# Tuning a nanobody against Hcp

The target is Hcp, a type VI secretion system needle protein from Cytophagales: MASFSAVFSAAGSEECEVVSCNYSFNQTTDDKGRPSSVVQGGTIKCTIVSTDSTKLISWMLDPYKRADGKIVFKRADQDSKMKEIDFKEAYCVSYTENFDARGDQTQASMTLSLVISANKIDVNGATLDNKWV

The starting nanobody, numbered sequentially along its chain: QVQLQESGGGLVQAGGSLRLSCAASRSLDDILRTNWYRQPPGMQRELVATIGFFGTINYADSVKGRFTISRDRARNTVYLQMNSLKPEDTGVYYCNARIWEYGEGRWGNYWGQGTQVTVSS

Co-folded model of the target and the binder:
């Protein structure tokens, strides 16, 4: 099975291994298929292996705290970077820990799922700036 | 096989300095985090300093301001510069890292054999 290795850090947290990650960008369209809204995006959903650090839970529990972070994806079978996501001035808007007592060496027994809402997101140099105040 | 090898330990007077090295047999780009631990005589092993893939650094309070962790990607080596050494810093210093296992597709946990640091008063 092909896999990617990925590394996550946010809010000054130590580097965490990534289990999964997704993000998207959207626009509405008119009757002629032309964009009819600004690009909407900046939401990142990421599941990481939990650590002992309290930095991420502290980020979640402070509704006014904006923080920066990044995610780097590498091909698991080659030492080459595939993609980098940089997010800035972001809130942690969902924080879900999953504890599985049946965890083994191939699967983590504790994972953390985050939803991140970012003012700015950069994907390999392409930037969305939501221009929050 | 993946190997971590510490060097640079020894005997030093209080107030002196030592630099520890942890040489990895893998690229530092394959390493999630590298840690220095120490085990004082008769005590449990304790974390001293951490440097991660993005360069995130943390220190134990007991060494903050005196110890500096750094790395040389070209040499696949992580360093611990220890200044203003105290007798309380005496112990065996271990390098520890989480390293990507290509065949297994997971992060493995690796330890070096340790290097003795003795600080005389």
């Amino acid at each position: 099975m092909a896999s990617f290795s990925a590394v996550f850090s946010a809010a000054g947290s130590e580097e965490c291994e990534v289990v999964s990650c997704n993000y998207s960008f959207n626009q509405t369209t008119d009757d002629k298929g032309r964009p009819s809204s600004v690009v909407q995006g900046g939401t990142i959903k990421c599941t990481i292996v939990s650590t002992d650090s309290t930095k991420l839970i502290s980020w979640m529990l402070d509704p006014y705290k904006r923080a920066d972070g990044k995610i780097v994806f590498k091909r698991a079978d080659q030492d080459s970077k595939m993609k980098e996501i940089d997010f800035k001035e972001a809130y942690c808007v969902s924080y879900t820990e999953n504890f599985d007592a049946r965890g083994d060496q191939t699967q983590a027994s504790m994972t953390l799922s985050l939803v991140i809402s970012a003012n700015k997101i950069d994907v390999n140099g392409a930037t969305l700036d939501n221009k929050w105040v | 096989q993946v190997q971590l090898q510490e060097s640079g330990g020894g005997l030093v007077q209080a107030g002196g300095s030592l630099r520890l090295s942890c040489a990895a047999s893998r690229s530092l780009d394959d390493i999630l985090r590298t840690n220095w631990y120490r085990q004082p005589p008769g005590m449990q092993r304790e974390l001293v300093a951490t440097i991660g893939f993005f360069g995130t650094i943390n220190y134990a309070d007991s060494v903050k301001g005196r110890f500096t962790i750094s790395r040389d990607r070209a040499r696949n080596t992580v360093y611990l510069q220890m200044n203003s050494l105290k007798p309380e810093d005496t112990g065996v210093y271990y390098c520890n890292a989480r390293i990507w296992e290509y065949g297994e597709g997971r992060w493995g946990n690796y330890w070096g054999q340790g290097t003795q640091v003795t600080v005389s008063s």

All structures and binding effects described here are inferred by computation, and none has been measured.

## 1. N58K/G103S

Q: What happens when the binder takes lysine for Asn58 in CDR2 and serine for Gly103 in CDR3?

A: Predicted affinity rises, and this mutant becomes the current lead. Neither position holds a lasting contact with Hcp before or after, so the contacts do not explain the gain. Added positive charge may suit a site rich in glutamates, but neither substitution can be credited alone.

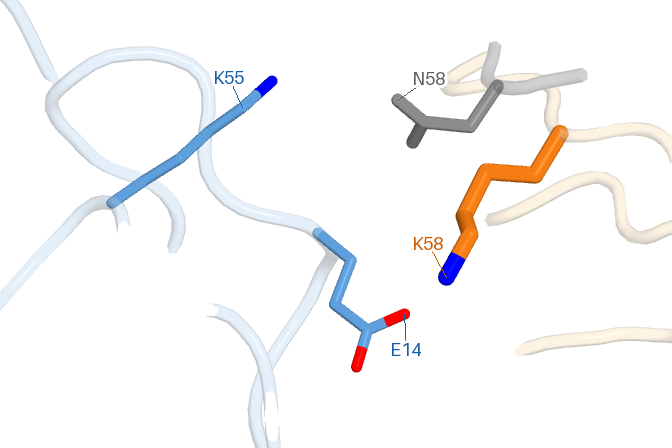
N58K with target Glu14 and Lys55, showing the old side chain in gray, the new one in orange and target residues in blue. Here and below, any dashes link polar atoms that lie close in one sampled model; a bond that most other predictions lack is treated as absent in the text.

## 2. L32V/Y102R

Q: How does the binder fare with a shorter valine for Leu32 in CDR1 and arginine for Tyr102 in CDR3?

A: It scores below the current lead and is set aside. Val32 keeps leucine's contacts with target Val7, Glu15, Cys16 and Glu17. Arg102 rests on target Ala76 as tyrosine does and adds a salt bridge to target Asp79, while binder Arg33 gains one to target Glu17. However, Arg102 also lies near the target's positive Lys74. That repulsion, or looser packing by valine, may outweigh the new bridges.

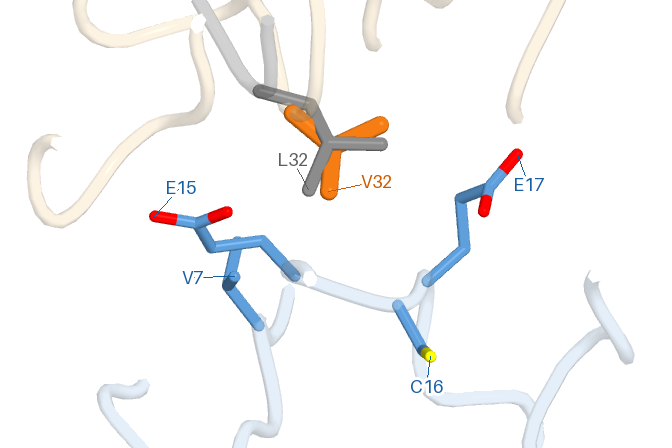
L32V with target Val7, Glu15, Cys16 and Glu17.

## 3. F54R/G105Q

Q: What if binder Phe54 in CDR2 becomes arginine and Gly105 in CDR3 becomes glutamine?

A: Predicted affinity falls sharply, and the current lead stays. Phe54 lies against target Val7, Phe8, Ser9, Glu15, Lys70 and Val72, with a backbone hydrogen bond to Glu15, whereas Gly105 only grazes target Ser3. The mutant cannot be placed reliably on Hcp. The likelier cause is swapping a well-packed ring for a positive charge beside target Lys70, though the two effects are not separated.

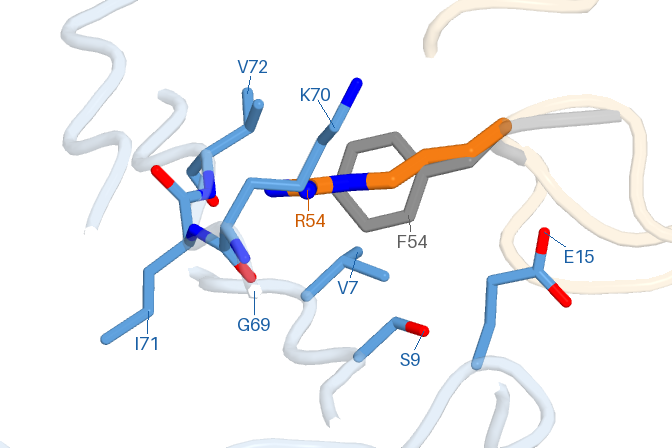
F54R laid onto the earlier design's pose, with target Val7, Ser9, Glu15, Lys70 and Val72.

## 4. R33I

Q: What comes of replacing binder Arg33 in CDR1 with nonpolar isoleucine?

A: The mutant is far less likely to bind, by the model, and is dropped. Arg33 forms a hydrogen bond to the backbone of target Glu15, and with isoleucine no convincing complex emerges. Isoleucine's side chain can neither donate that bond nor complement the acidic surroundings, which probably explains the loss.

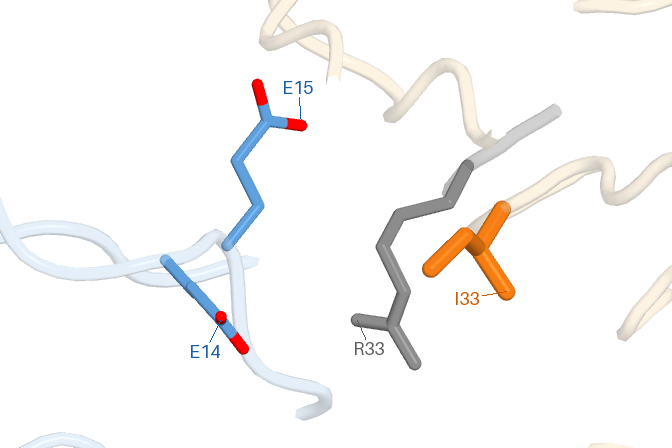
R33I with target Glu14 and Glu15.

## 5. L32V/G52Q

Q: How does valine at binder position 32 combine with glutamine in place of Gly52 in CDR2?

A: Predicted affinity is much lower, so neither is kept. Gly52 scarcely meets target Glu15, while Gln52 presses against it, and binder Gly55 and Thr56 lose their backbone hydrogen bonds to that glutamate. Val32 retains target Val7 and Glu17 but loses Glu15 and Cys16, and binder Phe54 leaves target Phe8. New contacts with target Met82 and Glu17 do not compensate. Since those hydrogen bonds survive L32V in mutant 2, crowding by glutamine is the likely problem.

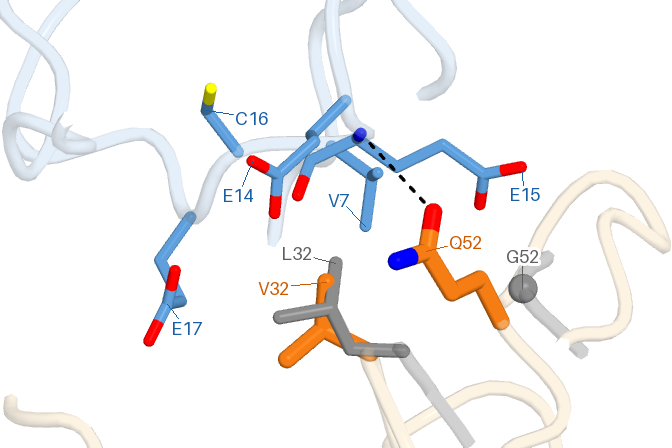
L32V/G52Q with target Val7, Glu14, Glu15, Cys16 and Glu17.

## 6. G52P

Q: What does proline do in place of binder Gly52?

A: The mutant scores far below the current lead, and glycine stays. Where glycine sits at the very edge of contact with target Glu15, proline yields no dependable binding arrangement. Its ring adds bulk and restricts the backbone, and either could distort the CDR2 turn that holds this glutamate.

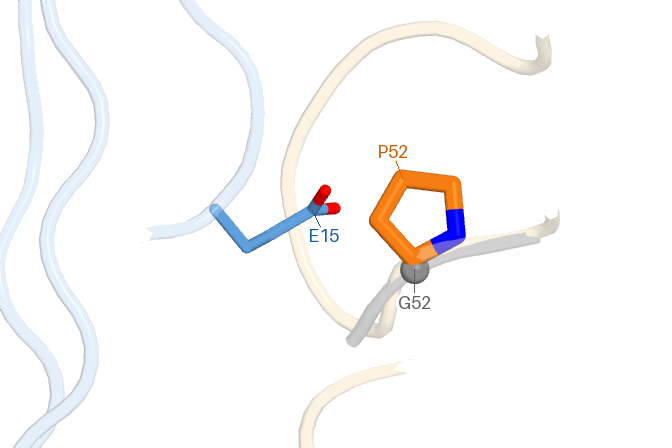
G52P laid onto the earlier design's pose, with target Glu15.

## 7. F54P/T56R

Q: What follows when the binder's CDR2 takes proline for Phe54 and arginine for Thr56?

A: Predicted affinity falls steeply, and the pair is discarded. In the current lead, both backbones form hydrogen bonds to target Glu15, as does the threonine hydroxyl. The mutant has no trustworthy bound structure to inspect. Proline removes both the aromatic ring and a backbone NH, and arginine removes the hydroxyl, so either could undo this grip.

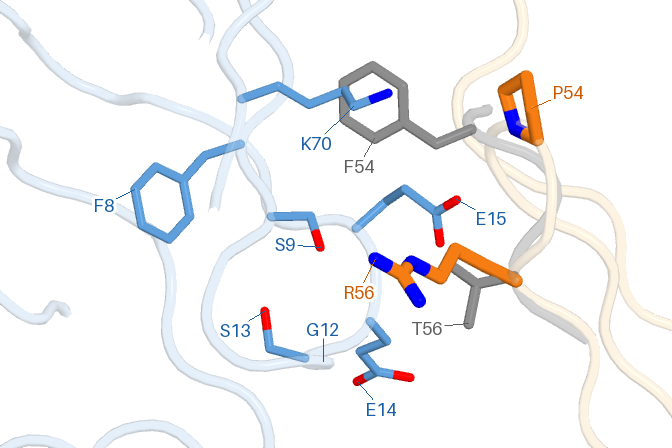
F54P/T56R laid onto the earlier design's pose, with target Phe8, Ser9, Glu14, Glu15 and Lys70.

## 8. G52V/Y102R

Q: What if binder Gly52 becomes valine while Tyr102 becomes arginine?

A: By the model, the mutant is much less likely to bind, and the current lead stands. Gly52 skims target Glu15 and Tyr102 leans on target Ala76, but their replacements cannot be located with confidence. Y102R also appears in the milder loss of mutant 2, which suggests that branched valine fits poorly at position 52.

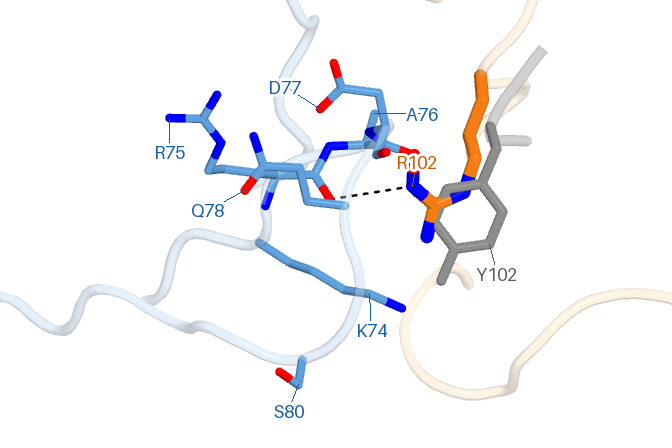
Y102R with target Lys74, Arg75, Ala76, Asp77 and Gln78.

## 9. F53M

Q: How does flexible methionine compare with the binder's Phe53 in CDR2?

A: Predicted affinity is about the same, and the substitution is not adopted. Met53 keeps the contact with target Val7 and the backbone hydrogen bond to target Glu15, but gives up target Val72. Elsewhere, binder Thr56 gains target Glu14, binder Phe54 loses target Phe8, and binder Asp30 nears the like-charged target Asp79. An aromatic ring seems dispensable at position 53.

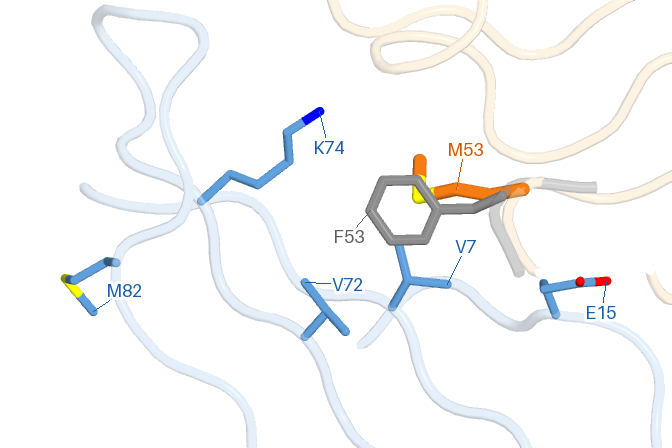
F53M with target Val7, Glu15, Val72, Lys74 and Met82.

## 10. L32G/F54Y

Q: What is the effect of reducing binder Leu32 to glycine and turning Phe54 into tyrosine?

A: Predicted affinity is far lower, and both original residues stay. Leu32 and Phe54 each cover target Val7 and Glu15, among other neighbors, and the mutant finds no well-defined position on Hcp. Glycine may leave a cavity, or the tyrosine hydroxyl may lack room, and this pair cannot distinguish the two.

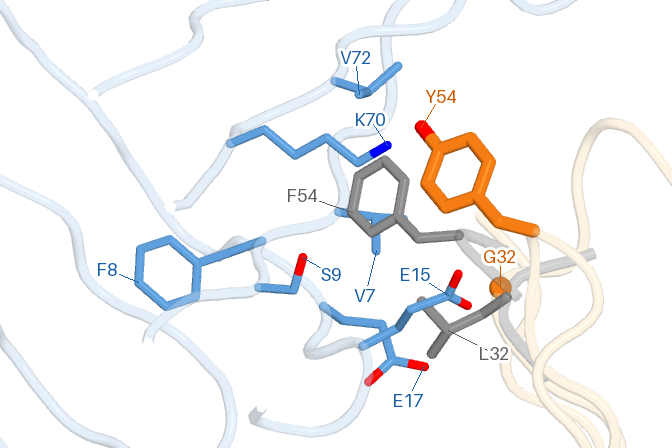
L32G/F54Y with target Val7, Phe8, Ser9, Glu15, Glu17, Lys70 and Val72.

## 11. W100I/W107L

Q: What happens when the binder's CDR3 tryptophans, Trp100 and Trp107, become isoleucine and leucine?

A: This mutant scores far below the current lead and goes no further. Trp100 lies on target Phe4 and Ser5, and Trp107 spans target Ser5, Val7 and Glu17. With both replaced, the modelled complex is uncertain. The smaller aliphatic side chains probably cover this strand less well than broad, flat rings do.

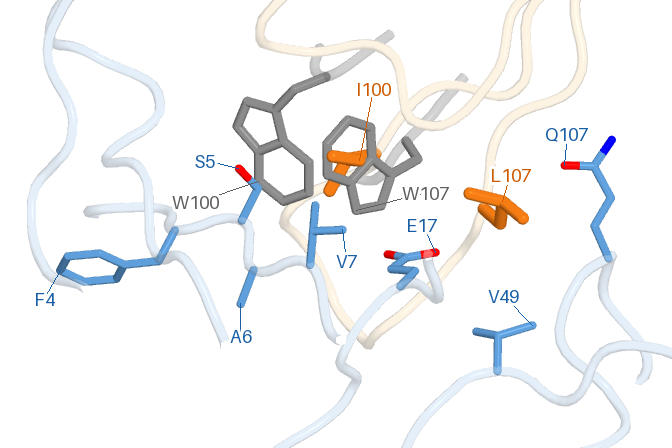
W100I/W107L with target Phe4, Ser5, Ala6, Val7 and Glu17.

## 12. E104A

Q: What does exchanging binder Glu104 in CDR3 for alanine do?

A: Predicted affinity is higher, and E104A joins N58K/G103S in the current lead. Neither side chain touches Hcp consistently, and the only new contact is elsewhere, between binder Asp29 and target Met82. The contacts offer little explanation, but removing a negative charge may ease the approach to an acidic site.

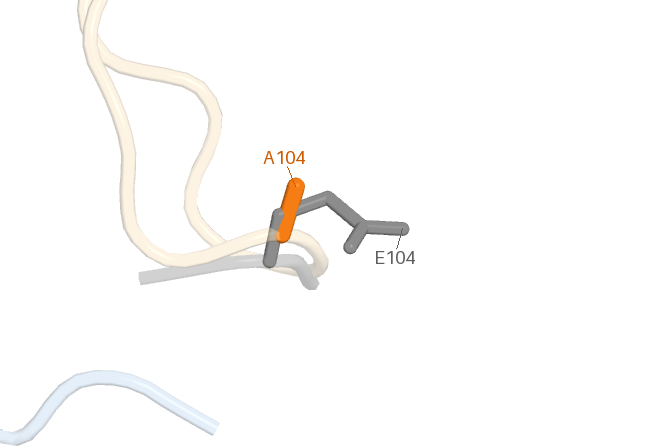
E104A, with no target residue close enough to be drawn.

## 13. W100D

Q: How does the binder respond to aspartate in place of Trp100?

A: Predicted affinity falls a long way, so the substitution is rejected. The tryptophan covers target Phe4 and Ser5, while the aspartate mutant has no reliable placement. A short carboxylate is costly to shield from water and offers little surface to a phenyl ring, so this position appears to need nonpolar bulk.

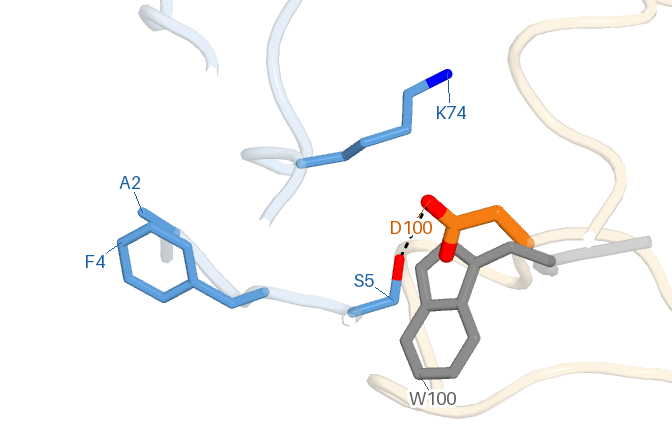
W100D with target Ala2, Phe4, Ser5 and Lys74.

## 14. L32F/W100R

Q: What if binder Leu32 grows to phenylalanine and Trp100 becomes arginine?

A: The model makes this mutant far less likely to bind, leaving the current lead unchanged. Leu32 fits among target Val7, Glu15 and Glu17, and Trp100 meets target Phe4 and Ser5. No clear binding mode remains after the change. A rigid ring may be too large at position 32, or a charge unwelcome at position 100.

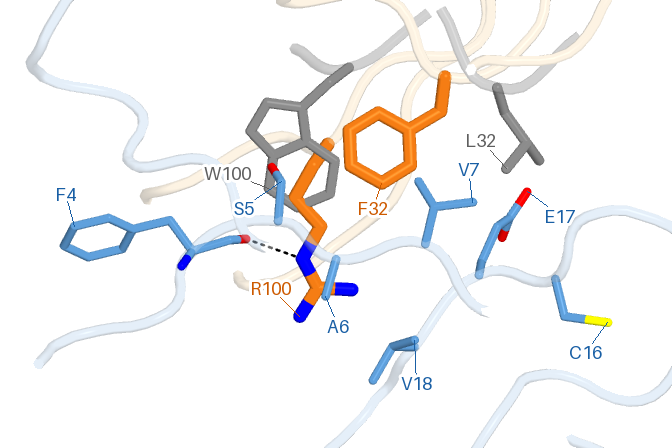
L32F/W100R with target Phe4, Ser5, Val7, Cys16 and Glu17.

## 15. F53L/W100F

Q: What comes of leucine for binder Phe53 together with phenylalanine for Trp100?

A: Predicted affinity rises, and both substitutions enter the current lead. Leu53 keeps target Val7 and the backbone hydrogen bond to target Glu15, while letting go of target Val72 and Met82. Phe100 covers target Phe4 and Ser5 as tryptophan does. No added contact accounts for the gain. The smaller side chains may settle more comfortably, but their separate contributions are unknown.

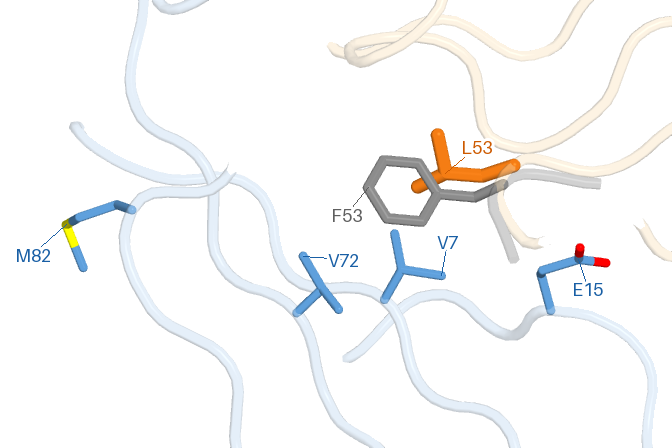
F53L with target Val7, Glu15, Val72 and Met82.

## 16. L53W/T56K

Q: How does the binder fare with tryptophan for Leu53 and lysine for Thr56?

A: It scores below the current lead, which is retained. Trp53 reaches beyond target Val7 to Val72 and Met82, and binder Leu32 regains target Cys16. Lys56 lies against target Glu15 and keeps its backbone hydrogen bond, but threonine's side-chain bond to that glutamate and its contact with target Glu14 disappear. Losing the hydroxyl may cost more than the extra packing returns, or tryptophan may be too bulky.

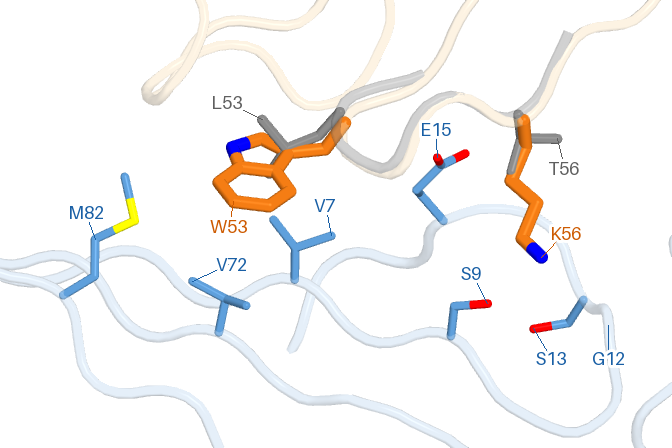
L53W/T56K with target Val7, Ser9, Glu15, Val72 and Met82.

## 17. S27R/D29I

Q: What happens when the binder's CDR1 takes arginine for Ser27 and isoleucine for Asp29?

A: Predicted affinity is lower, and neither is carried forward. Position 27 makes no persistent contact either way. Asp29 rests against target Lys74 and Ile29 does not, although binder Tyr102 gains a hydrogen bond to target Ser5. The acid may be useful beside that lysine, and making the binder more positive evidently does not always help.

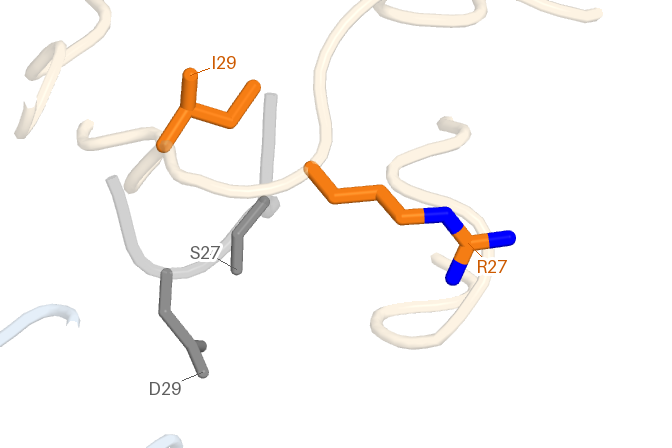
S27R/D29I with the old binder laid onto the new pose and no target residue close enough to be drawn.

## 18. G55S

Q: What does serine do in place of binder Gly55 in CDR2?

A: Predicted affinity is essentially unchanged, and the current lead keeps glycine. Both residues form a backbone hydrogen bond to target Glu15, and in the mutant binder Tyr102 adds one to the backbone of target Arg75. Position 55 seems to work through its main chain, with room for a small side chain.

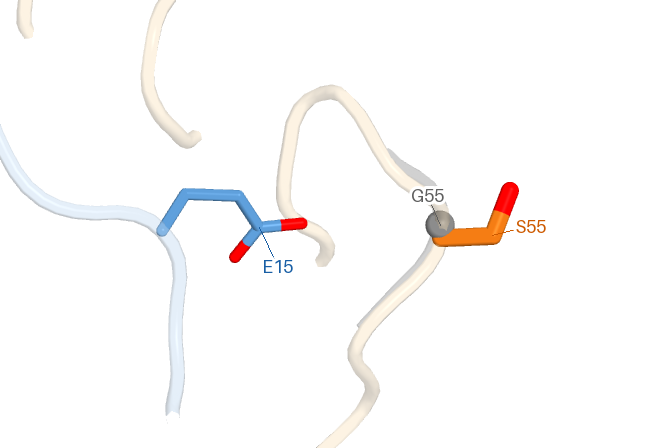
G55S with target Glu15.

## The resulting design

The best design overall is mutant 15, which carries F53L/N58K/W100F/G103S/E104A: QVQLQESGGGLVQAGGSLRLSCAASRSLDDILRTNWYRQPPGMQRELVATIGLFGTIKYADSVKGRFTISRDRARNTVYLQMNSLKPEDTGVYYCNARIFEYSAGRWGNYWGQGTQVTVSS

Its predicted affinity is far higher than that of the starting nanobody, and its interface is modelled with confidence.

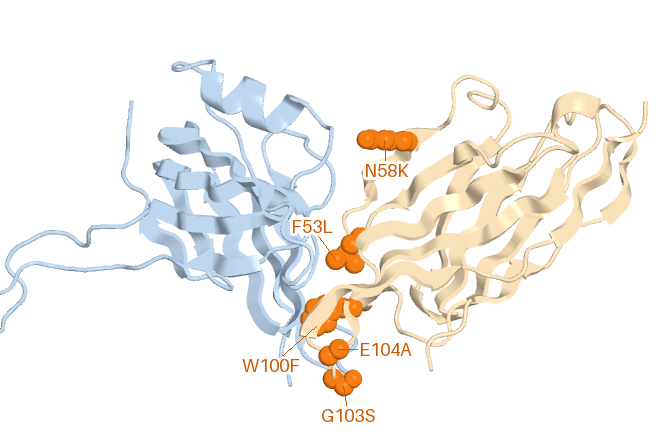
The whole final complex, with Hcp in pale blue, the binder in pale orange and side chains that differ from the start as orange spheres.

## What Hcp wants from a binder

The predictions favor a CDR2 turn that holds target Glu15 through the backbone of binder positions 53 to 56 and the hydroxyl of Thr56. They favor glycine at binder position 52, since every mutant with glutamine, proline or valine there does much worse.

Around this anchor, they favor nonpolar cover for the target's strands. Binder Leu32, Phe54 and Trp107 gather on target Val7, though each is changed only alongside another substitution. Binder position 53 accepts leucine, methionine or phenylalanine, and position 100 suits an aromatic ring against target Phe4 and Ser5.

The preferred charges are matched locally. In the final model, binder Arg33 and Lys58 pair with target Glu14, binder Arg98 with target Glu17, and binder Asp30 with target Lys74, which binder Asp29 also touches. Alanine is favored over glutamate at binder position 104.

On the binder, the predictions argue against crowding position 52, putting charge at 54 or 100, placing proline in the CDR2 turn, or giving up Arg33.